Substitutions in a minibinder against a DUF3368 domain-containing protein

The target is a DUF3368 domain-containing protein from Cyanophyceae.

Target sequence: MLIKRVIINSSPLIVLFKSKQTDLLPQLFDEILVPGAVWDEVTAGRKNDVAATGLMKVSWAQRIEMTEISPEVLAWDLGKGESAVLGLALKKPGFAVIIDDRAARRCAQSFGVVTMLF

Starting binder sequence: DEAAATIRRVISYLEKQAPSTKDPKEKAFYEKFIEKAKSFSSEDSVQEFIQYVLNFLRIFADEFLKQ

Backbone model:
């Protein structure tokens, strides 16, 4: 199966910016969505934080606002960023998720969301 | 087709990113990764290839580019 569209969580973004490997993401994927909650988490650092400034500079990251997250996701009591990632995935069939948390992975799998671990 | 093109594109990008100024261990780490990544291009799914690349990026960051 071809995976071209992803929703990515905070920790993978932060690690990739700090290791200066984010340019690989647009090589792998055609669309990279970052929920508003995740975007806010990554950019909450200091002005000179590499991940914060990097995310605001790149052209390939699409910030997506979430108005409501499905109660089915909220029942898993995940972090705010993870809930936004999975809530968005349920609204956008054809998007896979890139996550690093075990509970979030179990949640994604329970809904049949294609999941890649970081 | 599209899957094969994606794999070739990513491998080419990784080859350009191989460090020339770093520790010989870091260079060897990249070379071993790229060598195995090339084996995916013949028979493996794109999802498995992408997961392998993501695993490498995490391990590389933990090992060499932390802090």
């Amino acid at each position: 199966m071809l995976i071209k569209r992803v929703i990515i969580n905070s920790s993978p973004l932060i690690v990739l910016f700090k290791s200066k490997q984010t340019d690989l993401l647009p090589q792998l994927f055609d669309e990279i969505l970052v929920p508003g909650a995740v975007w806010d988490e990554v950019t909450a650092g200091r002005k000179n934080d590499v991940a914060a400034t990097g995310l605001m500079k790149v052209s390939w990251a699409q910030r997506i606002e979430m108005t409501e997250i499905s109660p089915e996701v909220l029942a898993w009591d995940l972090g705010k960023g993870e809930s936004a990632v999975l809530g968005l995935a349920l609204k956008k069939p054809g998007f896979a998720v890139i996550i690093d948390d075990r509970a979030a992975r179990r949640c994604a799998q329970s809904f049949g969301v294609v999941t890649m671990l970081f | 087709d599209e899957a094969a093109a994606t794999i070739r594109r990513v491998i080419s990008y990784l080859e350009k990113q191989a460090p020339s100024t770093k520790d010989p261990k870091e260079k060897a780490f990249y070379e071993k990764f790229i060598e195995k990544a090339k084996s995916f291009s013949s028979e493996d799914s794109v999802q498995e290839f992408i997961q392998y690349v993501l695993n490498f990026l995490r391990i590389f960051a933990d090992e060499f580019l932390k802090q």

All structures and changes in binding described here are predicted by computation rather than measured.

The first design makes the substitution V53I in helix 3 of the binder, where valine rests against target L24. Predicted binding is essentially unchanged. Isoleucine meets the same leucine, so the extra methylene seems to fit without adding anything useful. The starting sequence remains the working design.

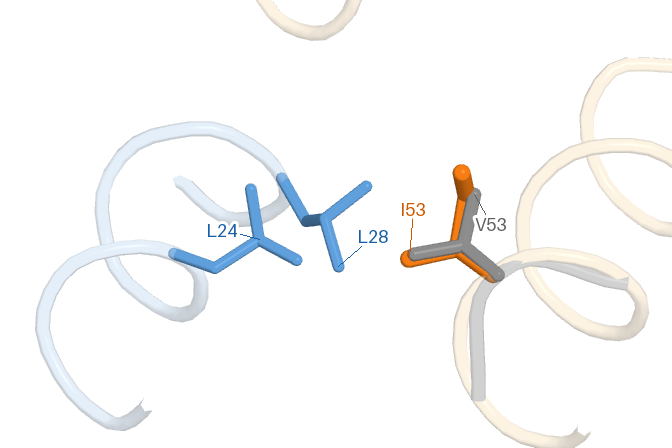
V53I beside target L24 and L28, with the old side chain in gray, the new one in orange and target residues in blue. These views use one predicted model apiece and draw its polar contacts as dashes; only those that persist from model to model count as bonds in the text.

V53N and R58W together alter two helix 3 residues, which touch target L24 and F118 respectively. Predicted affinity falls sharply, and the pair is dropped. No reliable bound arrangement emerges, so the new contacts cannot be described. A polar amide would suit a leucine surface poorly, and tryptophan may be too bulky, but either could be responsible.

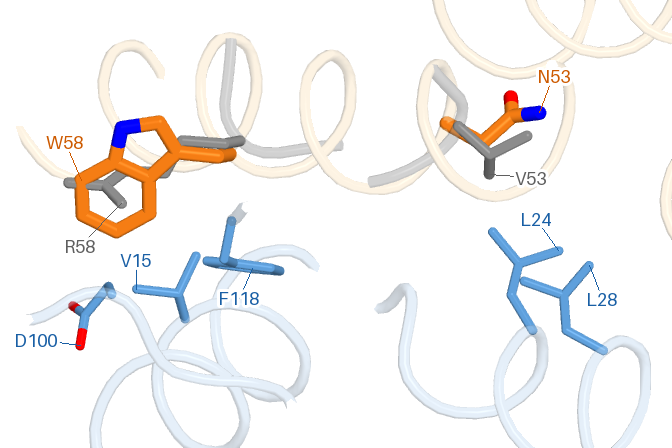
V53N and R58W with target V15, L24, L28, D100 and F118.

In helix 1, L14K replaces another residue that leans on target L24. The design ranks about level and is not kept. Lysine still reaches L24 and adds a hydrogen bond to target Q21. Its hydrocarbon stem can probably stand in for leucine while its charged tip finds a polar partner.

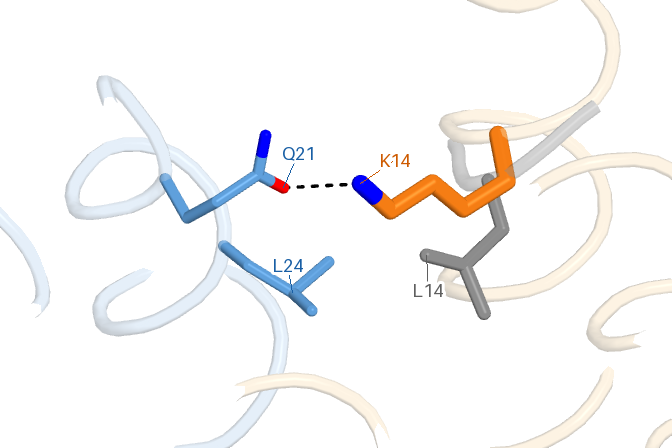
L14K near target Q21 and L24.

Q17K in helix 1 and F40M in helix 2 change residues with no persistent contact with the target. Predicted binding is stronger, and this becomes the working design. Neither new side chain holds a steady contact, but elsewhere binder R9 settles against target Q27, Y30 hydrogen-bonds to target Q21, and V53 reaches target L28. The effect may be indirect, through the seating of the helices, and cannot be assigned to either substitution.

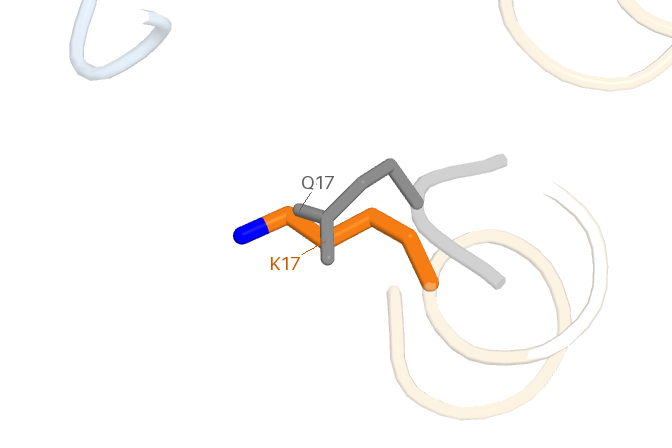
Q17K, with no target residue near enough to be drawn.

Q51E acts on a helix 3 glutamine that hydrogen-bonds to the backbone of target L117. Predicted affinity decreases, so glutamine stays. In this model the glutamate lies against target M116 without that bond. A neutral amide, which can both donate and accept hydrogen bonds, probably suits this strand and its nonpolar side chains better than a charged carboxylate.

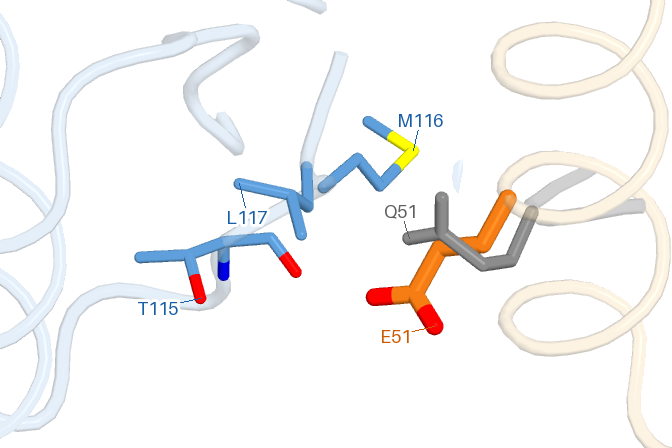
Q51E alongside target T115, M116 and L117.

Near the end of helix 3, A61V is combined with F64N. The alanine only grazes target V15 and S19, while the phenylalanine rests on S19. The result is a poorer predicted binder and is set aside. Valine makes fuller contact with V15, but asparagine finds no lasting partner. Either the loss of the ring or the branched valine could account for the decline.

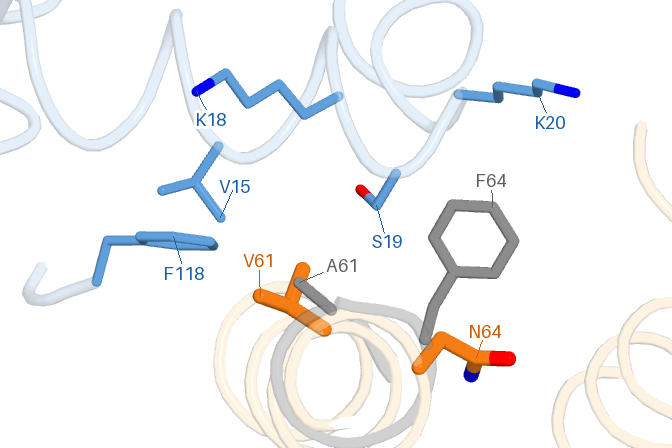
A61V and F64N with target V15, K18, S19, K20 and F118.

I50F and L54I lie a turn apart in the middle of helix 3. I50 sits among target I3, F29 and M116, and L54 covers target M116 and F118. Predicted binding is weaker, and neither is retained. Phenylalanine additionally reaches target L2 and L28, and isoleucine keeps the leucine's partners, but binder Q47 loses target I3 and R9 no longer lies against target Q27. The changed shapes may displace their neighbors, so touching more hydrophobic residues need not mean a better fit.

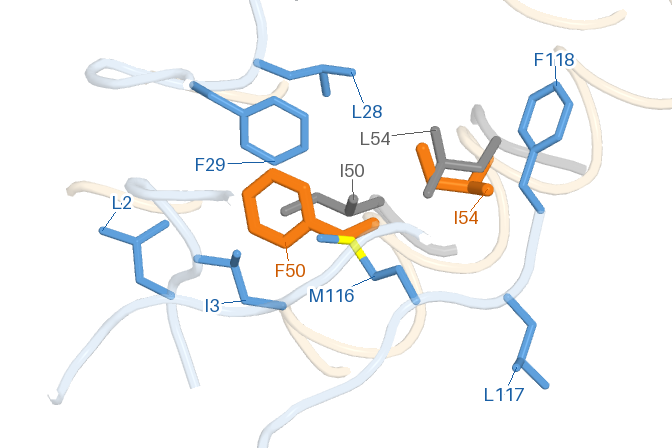
I50F and L54I among target L2, I3, L28, F29, M116, L117 and F118.

Also in helix 3, R58Y is paired with F60L. The arginine lies against target F118 and hydrogen-bonds to its backbone, while the phenylalanine covers target S19 and Q21. This design ranks lower and is discarded. Tyrosine touches target V15 and F118 but lacks the hydrogen bond, and leucine only brushes S19 and Q21. Both losses are plausible costs, though their shares are unknown.

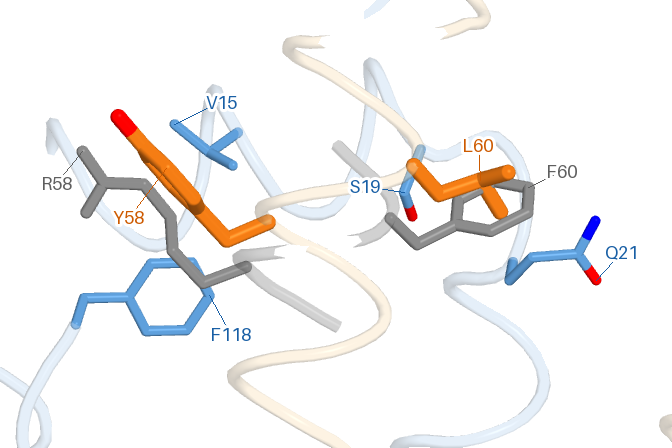
R58Y and F60L near target V15, S19, Q21 and F118.

A61V is next made alone, at the alanine that skims target V15 and S19. Predicted affinity falls, and alanine is kept. Valine presses on both residues, while binder R9 and Y13 lose their packing with target Q27 and V53 leaves target L28. Branching so close to the backbone may shift the helix. The earlier decline with this valine therefore need not have come from F64N.

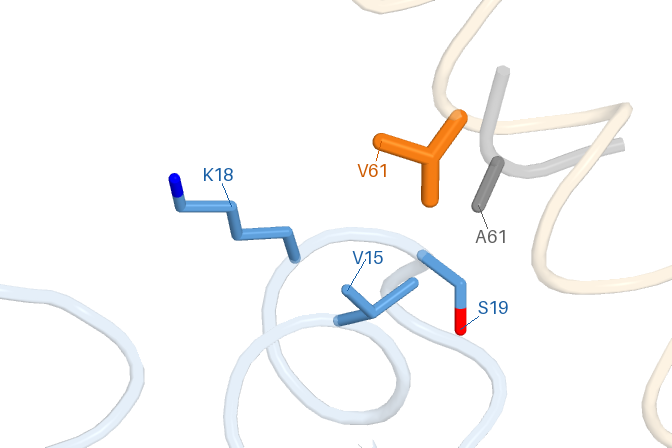
A61V beside target V15, K18 and S19.

T6V removes a helix 1 hydroxyl that hydrogen-bonds to target K4. Predicted affinity holds steady, as does the working design. Valine makes only glancing contact with target Q27 and L28, and binder R9 is no longer close to the similarly charged K4. The bond may be worth little, or its loss may be offset by reduced repulsion.

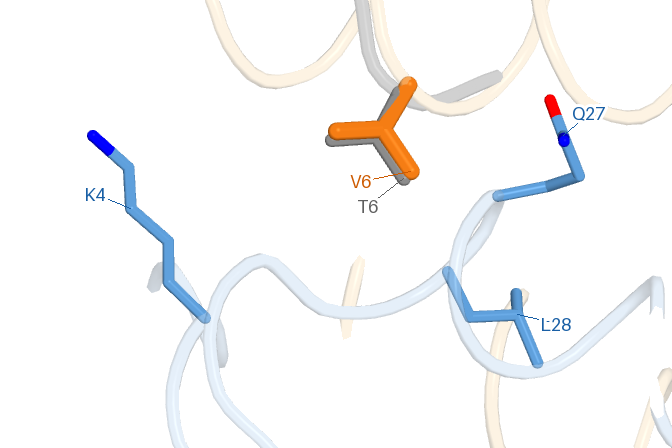
T6V with target K4, Q27 and L28.

A61D places a charge at the helix 3 alanine bordering target V15 and S19. The design ranks about the same and is not adopted. Aspartate touches V15, and contacts elsewhere are traded: binder F49 gains target L28, for example, while L54 loses target M116. Since aspartate is tolerated and valine is not, shape probably matters more here than polarity.

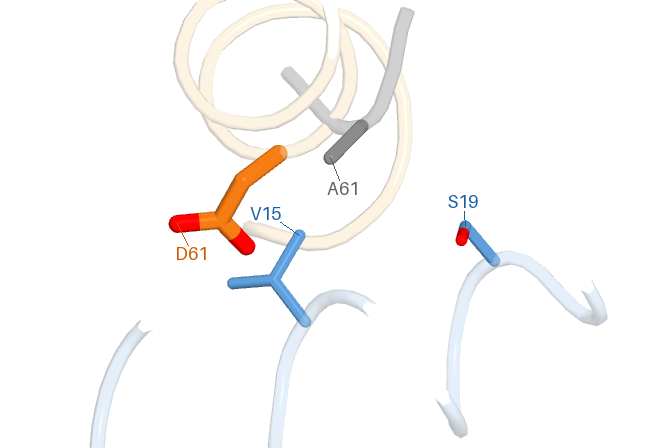
A61D next to target V15 and S19.

In helix 2, Y30F deletes the hydroxyl of a tyrosine that hydrogen-bonds to target Q21. Predicted binding weakens, so tyrosine remains. The phenylalanine ring scarcely reaches Q21, which suggests that the polar tip is what links this position to the target in the current arrangement.

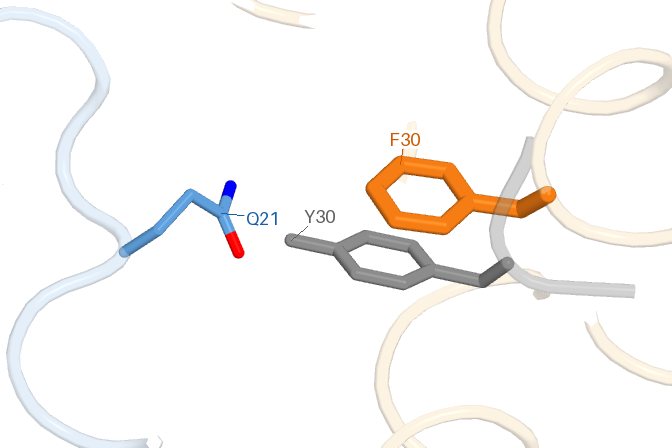
Y30F and target Q21.

E43V changes a loop residue with no stable target contact, while L57A shortens a helix 3 residue lying against target L16, Q21 and L24. Predicted affinity rises, and both enter the working design. V43 also lacks a steady contact, but A57 forms a backbone hydrogen bond to Q21. Binder I50 gains target L28 and L54 reaches target I98, although L54 leaves target F118 and Y30 gives up its bond to Q21. A smaller side chain may let helix 3 settle differently, but removing the loop's charge could also contribute.

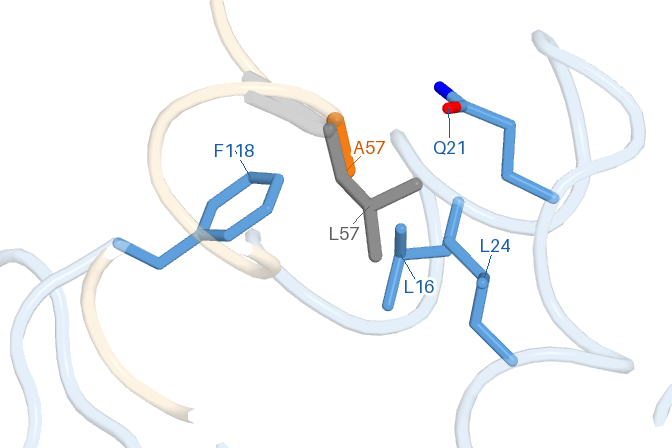
L57A with target L16, Q21, L24 and F118.

A3T, at the start of helix 1, replaces an alanine that has no regular contact with the target. The design is a better predicted binder and becomes the working design. Threonine has no steady partner either, though binder L54 regains target F118. The local contacts do not explain the improvement.

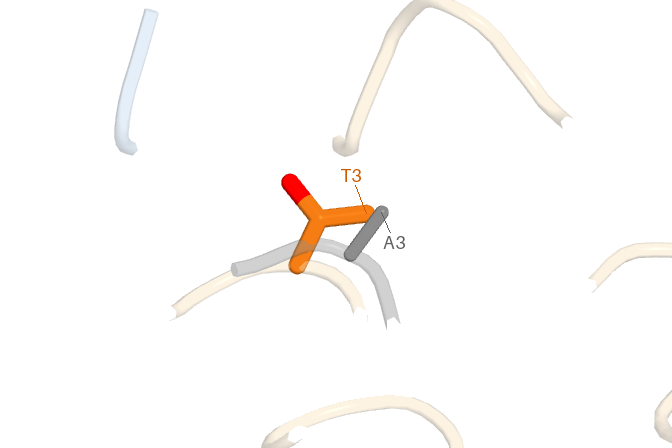
A3T, with no target residue close enough to appear.

E26K reverses a helix 2 charge that has no steady target partner, and F49I replaces a helix 3 ring resting on target L28. Predicted affinity decreases, and the pair is rejected. Neither new residue holds a contact. Binder K16 gains a salt bridge to target D23, but T6 loses target K4 and L28. Reduced coverage of L28 is a possible cause, although the charge reversal is not tested separately.

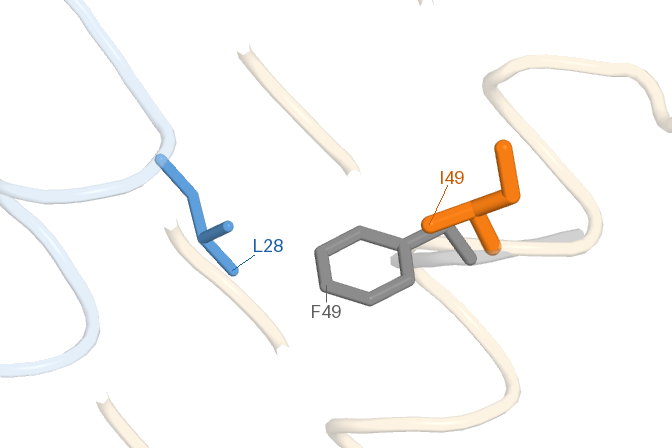
F49I near target L28.

I50M and Q51E alter adjacent helix 3 residues. I50 now contacts target I3, L28, F29 and M116, and Q51 both touches target L117 and bonds to its backbone. Predicted binding is much weaker, and the working design stands. Methionine exchanges M116 for target L2, while binder L54 loses target I98 and F118. Glutamate keeps the backbone bond this time, so that bond alone is evidently insufficient. Its charge and the altered packing may both be costly.

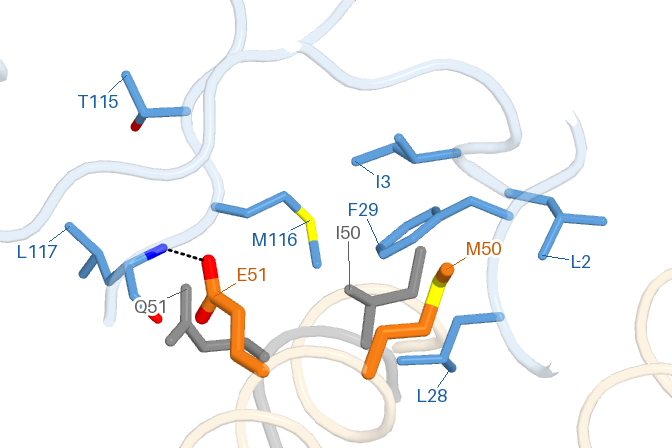
I50M and Q51E among target L2, I3, L28, F29, T115, M116 and L117.

Y13K replaces the helix 1 tyrosine spanning target D23, L24 and Q27, and accompanies I50M at the site formed by target I3, L28, F29 and M116. This design ranks far lower and is not kept. Lysine retains the tyrosine's partners and forms a salt bridge with D23, but methionine loses I3 and binder V53 leaves L24. Ion pairing apparently fails to compensate for disturbed packing. Both designs with I50M fare badly, which casts suspicion on the flexible methionine without isolating its effect.

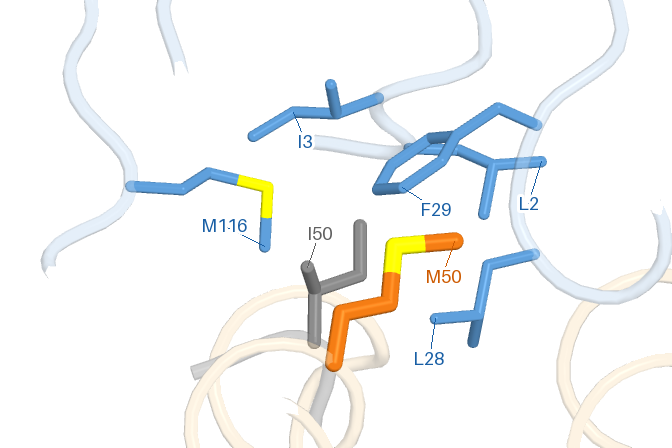
I50M with target L2, I3, L28, F29 and M116.

The best design overall carries A3T, Q17K, F40M, E43V and L57A. It ranks far above the start in predicted binding, and its interface is modelled with confidence.

Final binder sequence: DETAATIRRVISYLEKKAPSTKDPKEKAFYEKFIEKAKSMSSVDSVQEFIQYVLNFARIFADEFLKQ

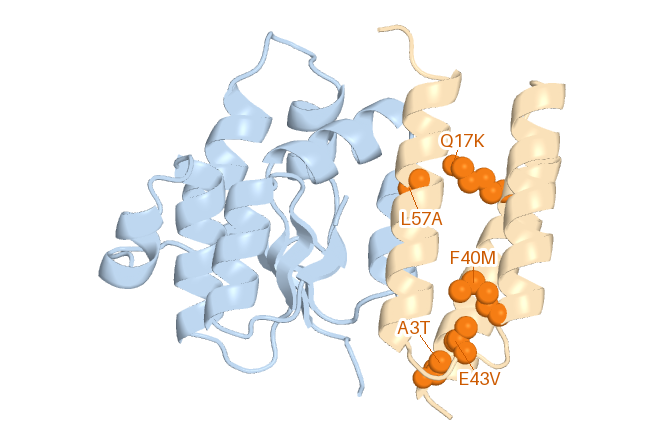
The whole final complex, with the target in pale blue, the binder in pale orange and side chains that differ from the start as orange spheres.

The predictions favor a binder whose helix 3 fits closely over the hydrophobic surface of target I3, L24, L28, F29, I98, M116 and F118. Binder F49, I50 and L54 are best left as they are, with valine or isoleucine at 53. Helix 1 completes the cover, with V10 on target L28 and Y13 across target D23, L24 and Q27. Around this core, the favored residues are a neutral glutamine at 51 for the target L117 backbone, arginine at 58 against target F118, and tyrosine at 30 and phenylalanine at 60 toward target Q21. Alanine at 57 is favored in combination with V43. Positions 6 and 14 tolerate the alternatives tried, and residues with little direct contact can still improve predicted binding.

The predictions disfavor glutamate at 51, valine at 61 and phenylalanine at 30. On the less direct evidence of paired substitutions, they also argue against reshaping positions 50 and 54, placing a polar residue at 53 or an aromatic one at 58, and giving up the rings at 13, 49 and 60.